Target, a PilZ domain-containing protein from unclassified Acidobacteriota: MSDKRQAERVPMLGELYGEVMVFQPMLVRDISRGGVTVETRFPLQIDSLHDVRLTLGDRSVILKGRVVHSHISDVDQDIVVYRTGLEFVEPSSAVIGAVVEFIESVKAHRSGM

Starting design, an 86-residue minibinder: GFSLEEIRRNPDAREFRRAFADGGTEEDPLRVARRLIRRRGSEAAFELLRALYAEVMQTLGYDDSEELQERAFRAFFRRAERAAEQ

A model of the two together, with the target as the first chain:
Amino acid sequence: MSDKRQAERVPMLGELYGEVMVFQPMLVRDISRGGVTVETRFPLQIDSLHDVRLTLGDRSVILKGRVVHSHISDVDQDIVVYRTGLEFVEPSSAVIGAVVEFIESVKAHRSGM
Amino acid sequence: GFSLEEIRRNPDAREFRRAFADGGTEEDPLRVARRLIRRRGSEAAFELLRALYAEVMQTLGYDDSEELQERAFRAFFRRAERAAEQ
């Protein structure tokens, strides 16, 4: 059977709308196997869920995090910084392993100095 | 200042709240604030935006002191004013 139906492109004339997720870079202040604290220039709603991408050395993982606390951390002229704690929600064992391995790597490096 | 009823009825208030609810960026709230400043002037916009900002932060669950929230609002408003002049 031909693959012609899979290759067909159907023009949309306003019938469909969507959104594209773009990750905003942020400073990670601290990390544990259970969560992160981050700084952003925008507030996040308490109890909301977010996808968080962490760059753990030469690889990255994506976790879901629930905002468990947030507050204004600093105000400098016209810049507002928010500090937000996110608790990981149902991370896979592979993701937990990657986070723990990264933490141990950082600790080992600091001890070898 | 503005009552909660007056704020909830304002069309700009609904758009401002939605900008935060769609959230994860500062750009949409600033765009609404800039438009309001251009339409009403800085003095009138200041009082309305102060009330809207306070309502939104309370809705998002923030409990920072009134002093810190006021400083944050003024920083936000200054950015919106600068954007309105461009």

The target site combines loop residues, including R41 to I46, Q77 and D78, with strand residues such as S70, H71, I72, V75, V80 and Y82. At the start, binder helix 4 lies against target P43 to I46, the following loop reaches target S70 to I72, and helix 5 runs past target V75 toward D78. All structures and effects on binding described here are computed, not measured in a laboratory.

Q: Applied to the starting binder, what does Y62H + A75E do?

A: The calculation strongly disfavors it. Binder Y62 normally contacts target P43, L44, S70, H71 and Y82, hydrogen bonding to S70 and the L44 backbone, while binder A75 meets target D78. The variant cannot be placed reliably. Histidine may fill the tyrosine's space poorly, and glutamate may repel the aspartate, but the effects cannot be separated.

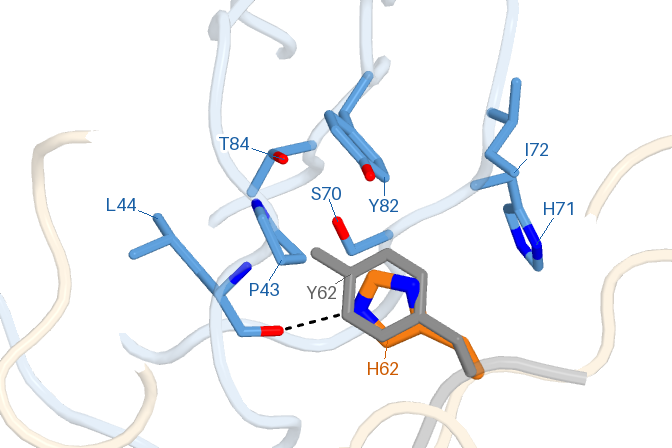
Y62H with target P43, L44, S70, H71, I72, Y82 and T84, showing the old side chain in gray, the new in orange and target residues in blue. Here and below, any dashes link polar atoms that lie close in one sampled model; the text goes by what most predictions agree on, which may be fewer bonds.

Q: How does L60M + Q69I compare with the start?

A: It is predicted to bind more tightly and becomes the running best. Binder M60 retains leucine's contacts with target P43 and Q45 and its backbone hydrogen bond with I46, and adds target L44. Binder position 69 only grazes target I72 either way. Flexible methionine may fit the loop better, though neither change is tested alone.

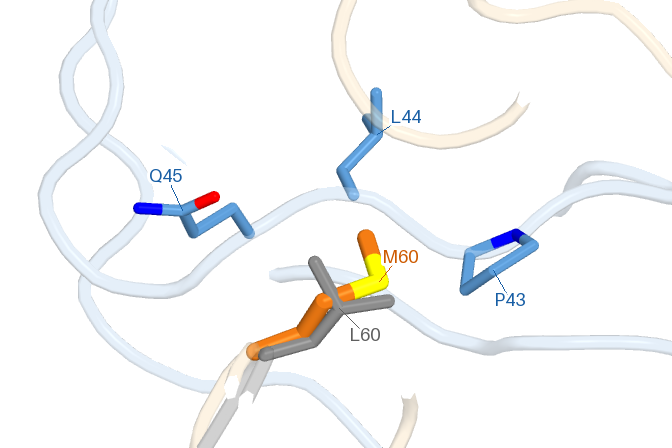
L60M beside target P43, L44 and Q45.

Q: What follows from R71Y in helix 5?

A: Predicted affinity is much lower. Tyrosine still touches target V75 but lacks arginine's hydrogen bond to that backbone. Binder T25, E26 and Y62 also lose packing against target Q24, R41 and L44, respectively. A new salt bridge from binder R78 to target D78 apparently does not compensate.

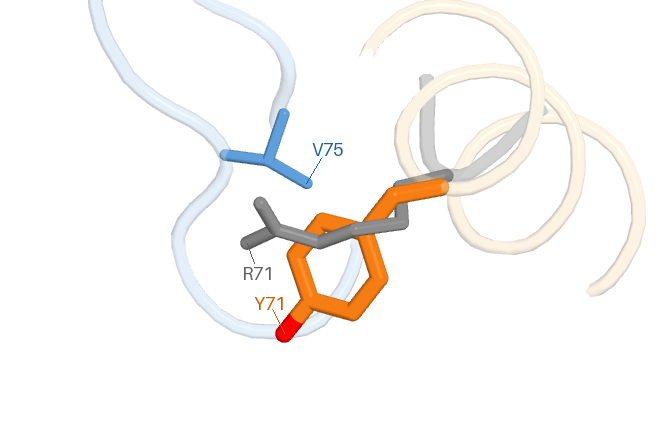
R71Y beside target V75.

Q: How does E26F + D64M fare?

A: It comes out far behind in the prediction. In the running best, binder E26 on helix 3 forms a salt bridge with target R41, and binder loop residue D64 contacts target H71 and I72, hydrogen bonding to the latter's backbone. No dependable arrangement emerges afterward, perhaps because nonpolar side chains cannot replace these polar interactions.

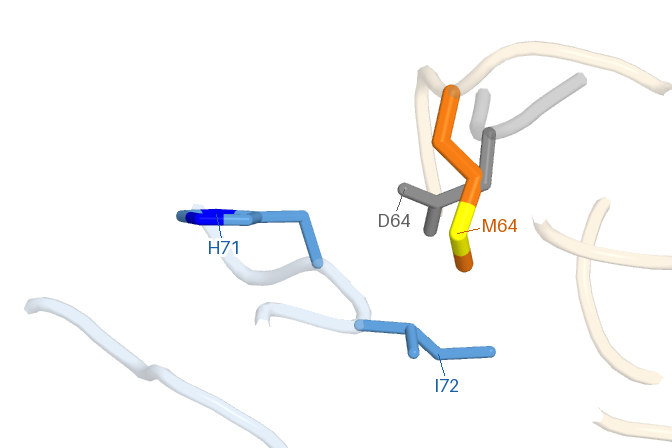
D64M with target H71 and I72.

Q: What is the effect of I69M + R78P, both in helix 5?

A: The pair is predicted to be very harmful. Binder position 69 remains at the fringe of target I72, but proline gives up arginine's contact with target D78, and binder E26 loses packing against target R41. Proline lacks a backbone NH and may disturb the helix, making it the likelier cause.

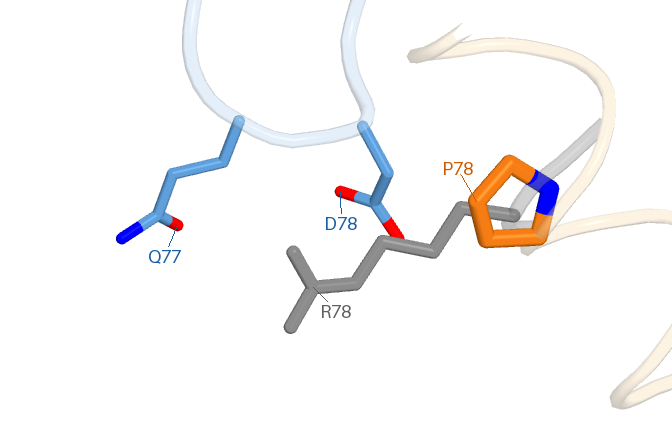
R78P near target Q77 and D78.

Q: What happens with Y53F in helix 4?

A: Predicted affinity is higher, and the change joins the running best. Removing the hydroxyl ends a hydrogen bond to target Y82, leaving a glancing contact, and binder T25 loses its contact with target Q24. These losses do not explain the gain. Possibly the hydrogen bond does not repay the cost of stripping water from the hydroxyl.

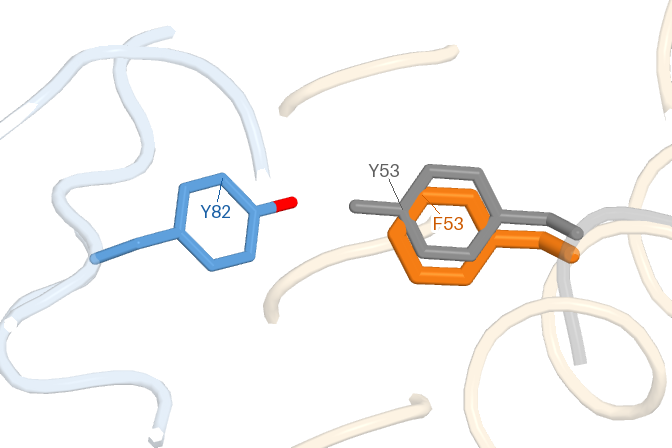
Y53F next to target Y82.

Q: How does the calculation treat the loop changes G24Q + D64A?

A: They are heavily disfavored, and the binder's placement becomes uncertain. Binder G24 lightly brushes target Q24, F42 and L44, where glutamine may crowd the surface or restrict the loop. Alanine removes the binder D64 carboxylate beside the target I72 backbone. Either change could be responsible.

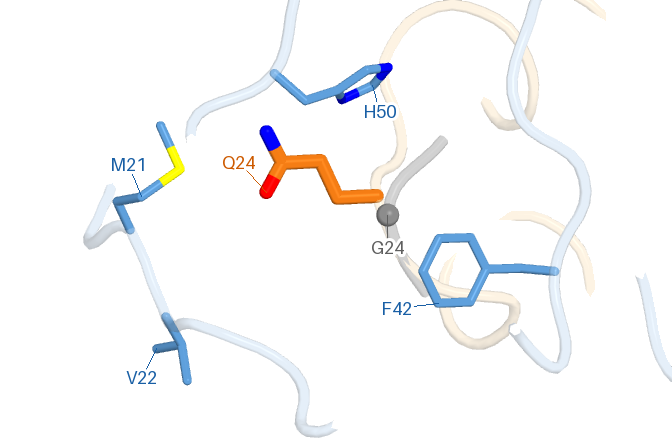
G24Q with target M21, V22, F42 and H50.

Q: And G24M + M60E?

A: This variant is predicted to bind far more weakly. Binder M24 reaches target M26, L44 and H50, but binder E60 keeps only a faint contact with target I46, losing methionine's packing and backbone hydrogen bond. The binder shifts, gaining contacts at target Q24 and F42 while its Y62 loses its hydrogen bond to target S70 and its packing against H71 and Y82. The new contacts seem a poor trade for the old.

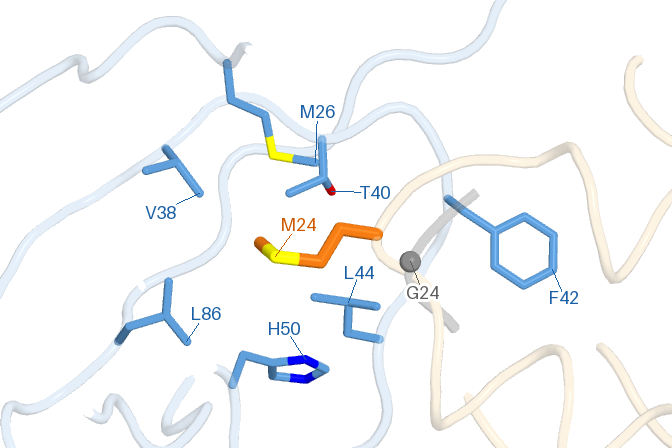
G24M among target M26, V38, T40, F42, L44, H50 and L86.

Q: Where does F2Y + M57L land?

A: It comes out ahead in the prediction, and both changes enter the running best. Binder position 2 has no lasting target contact either way. In helix 4, M57 touches target P43, I72 and Y82, whereas L57 touches only P43. Fewer contacts do not account for a gain, though the less flexible leucine might settle into place more easily.

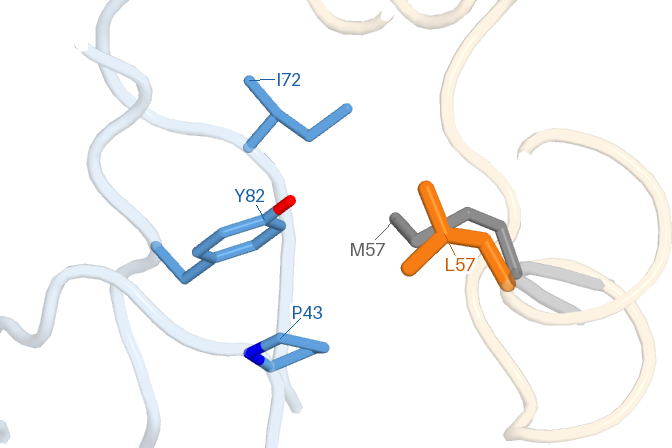
M57L with target P43, I72 and Y82.

Q: What does R71N do?

A: Predicted affinity is lower. By this step binder R71 only skims target V75, as does asparagine, so the contacts offer no explanation. Asparagine's weaker preference for helices may contribute.

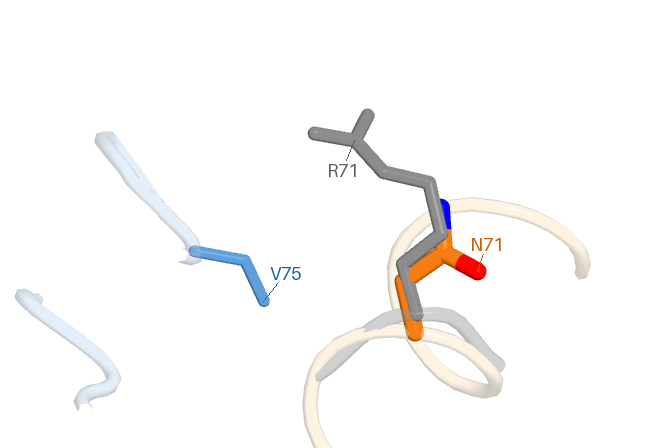
R71N near target V75.

Q: How does F20M in helix 2 fare?

A: It is predicted to be harmless but brings no gain, so binder F20 stays. Both side chains rest against target P43, suggesting that this nonpolar contact needs no aromatic ring.

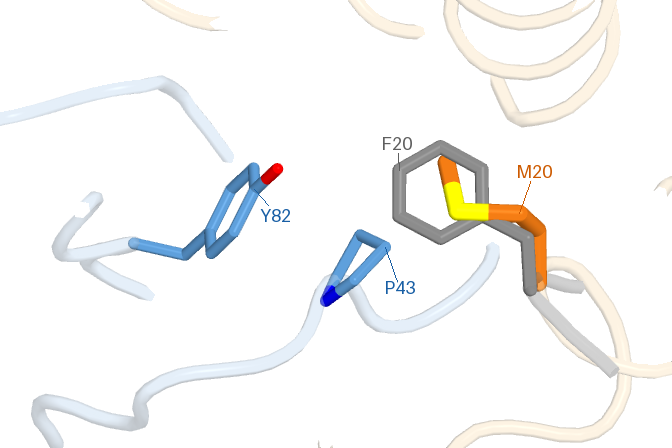
F20M with target P43 and Y82.

Q: What results from F53K + Y62L?

A: The calculation disfavors it sharply and finds no trustworthy placement. Leucine lacks the ring and hydroxyl that binder Y62 sets between the target's P43 loop and S70 strand. Lysine adds a charge where binder F53 grazes target Y82. Both could hurt, although the result echoes the step containing Y62H.

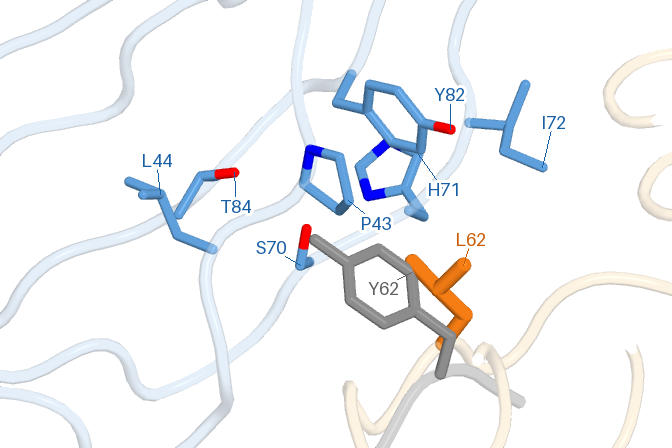
Y62L amid target P43, L44, S70, H71, I72, Y82 and T84.

Q: What about F20M + E81L?

A: The pair comes out level in the prediction and is not kept. Methionine again preserves the contact with target P43, and binder position 81 in helix 5 makes no stable target contact as either residue.

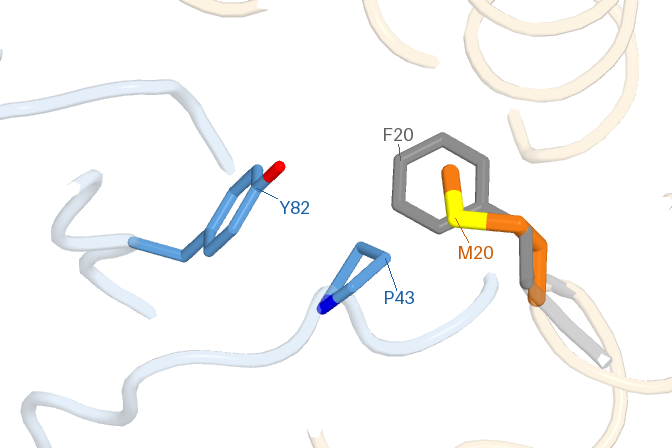
F20M alongside target P43 and Y82.

Q: How does E55W + A83E affect the design?

A: Predicted affinity is about the same, and the running best stands. Neither helical position engages the target before or after. Elsewhere, binder R17 gains a hydrogen bond to target Q45, while binder R78 loses contact with target D78.

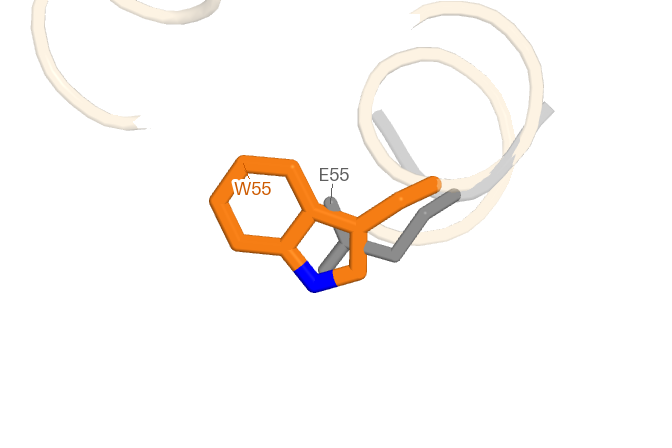
E55W, with no target residue close enough to draw.

Q: What comes of T59S in helix 4?

A: The calculation is indifferent, so threonine remains. Neither small hydroxyl-bearing side chain holds a contact with the target, which probably explains the tolerance.

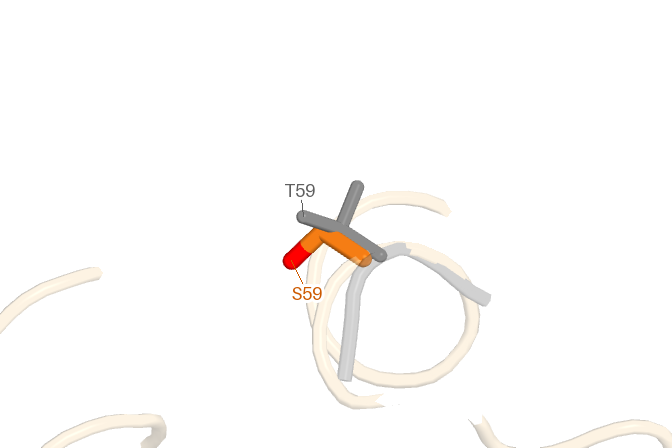
T59S, with no target residue in drawing range.

Q: How does R34K + E85R compare?

A: These changes, in helices 3 and 5, are predicted to be harmless and are not carried forward. Both positions stay off the interface, and even a charge reversal is tolerated, though binder R78 again loses contact with target D78.

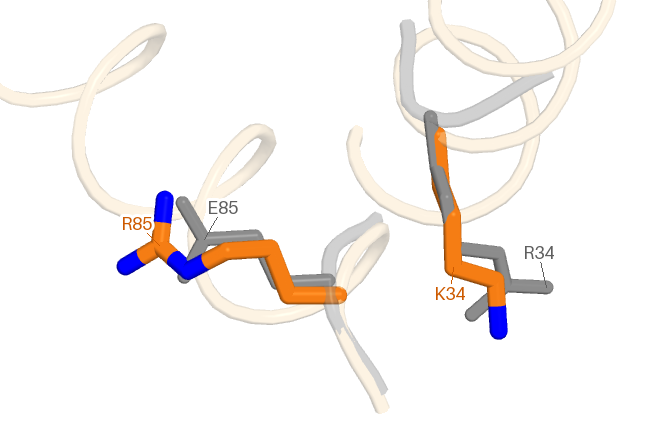
R34K and E85R, with no target residue near enough to show.

Q: What does the calculation make of F20M + E66P?

A: Predicted affinity is essentially unchanged, so neither change is kept. Binder M20 again lies against target P43, and binder position 66 stays off the target as either residue. It sits near the start of helix 5, where proline is probably easier to accommodate than at position 78.

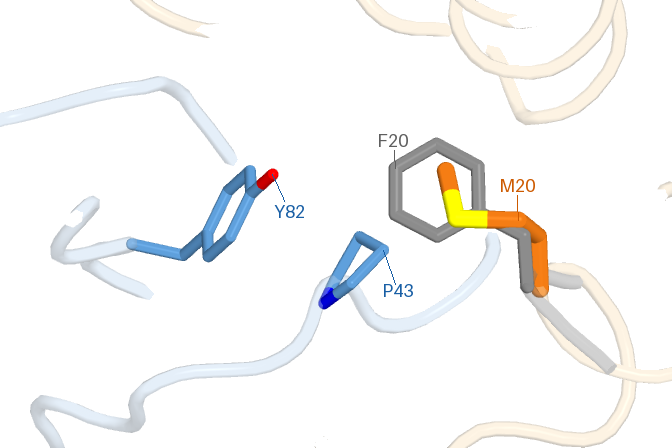
F20M next to target P43 and Y82.

Q: What does L68W in helix 5 bring?

A: It is predicted to bind more weakly, so leucine stays. Binder L68 touches target I72. Tryptophan keeps that contact, hydrogen bonds to the I72 backbone and reaches target D74 and V75, but binder R78 loses target D78. The bulky ring may nudge the helix out of its preferred seat.

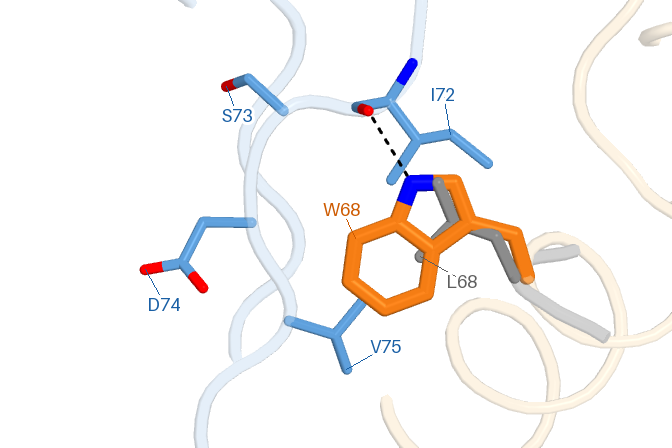
L68W with target I72, S73, D74 and V75.

The best design overall carries F2Y + Y53F + M57L + L60M + Q69I and comes out far ahead of the start, with a confidently predicted interface: GYSLEEIRRNPDAREFRRAFADGGTEEDPLRVARRLIRRRGSEAAFELLRALFAEVLQTMGYDDSEELIERAFRAFFRRAERAAEQ

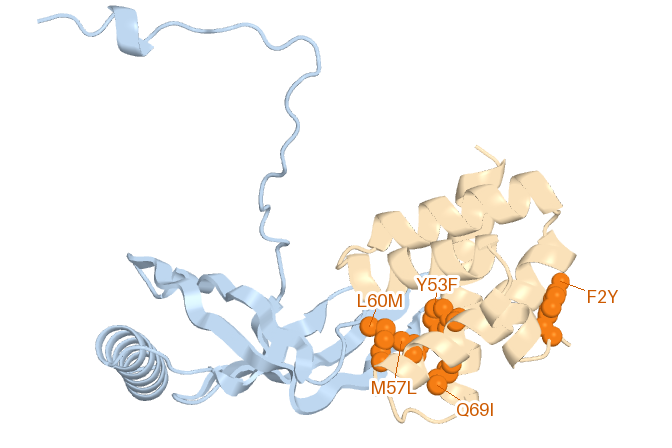
The whole final complex, with the target in pale blue, the binder in pale orange and the side chains that differ from the start as orange spheres.

Against this target, the predictions favor a tyrosine at binder position 62, wedged between target P43 and H71 and hydrogen bonding to S70 and the L44 backbone. They favor nonpolar side chains around target P43, supplied by binder F20 (or methionine), L57 and M60, and phenylalanine over tyrosine at binder position 53. Polar contacts flank this core: binder E26 pairs with target R41, binder D64 bonds to the target I72 backbone, and binder R78, R79 and R82 gather around target D78.

The predictions argue against tryptophan for binder L68 and against tyrosine or asparagine for binder R71. Replacing binder Y62 or D64, enlarging G24, or introducing glutamate at 60 or proline at 78 also looks risky, though each is seen only alongside another change. Positions away from the target are generally forgiving, and extra contacts alone do not ensure higher predicted affinity.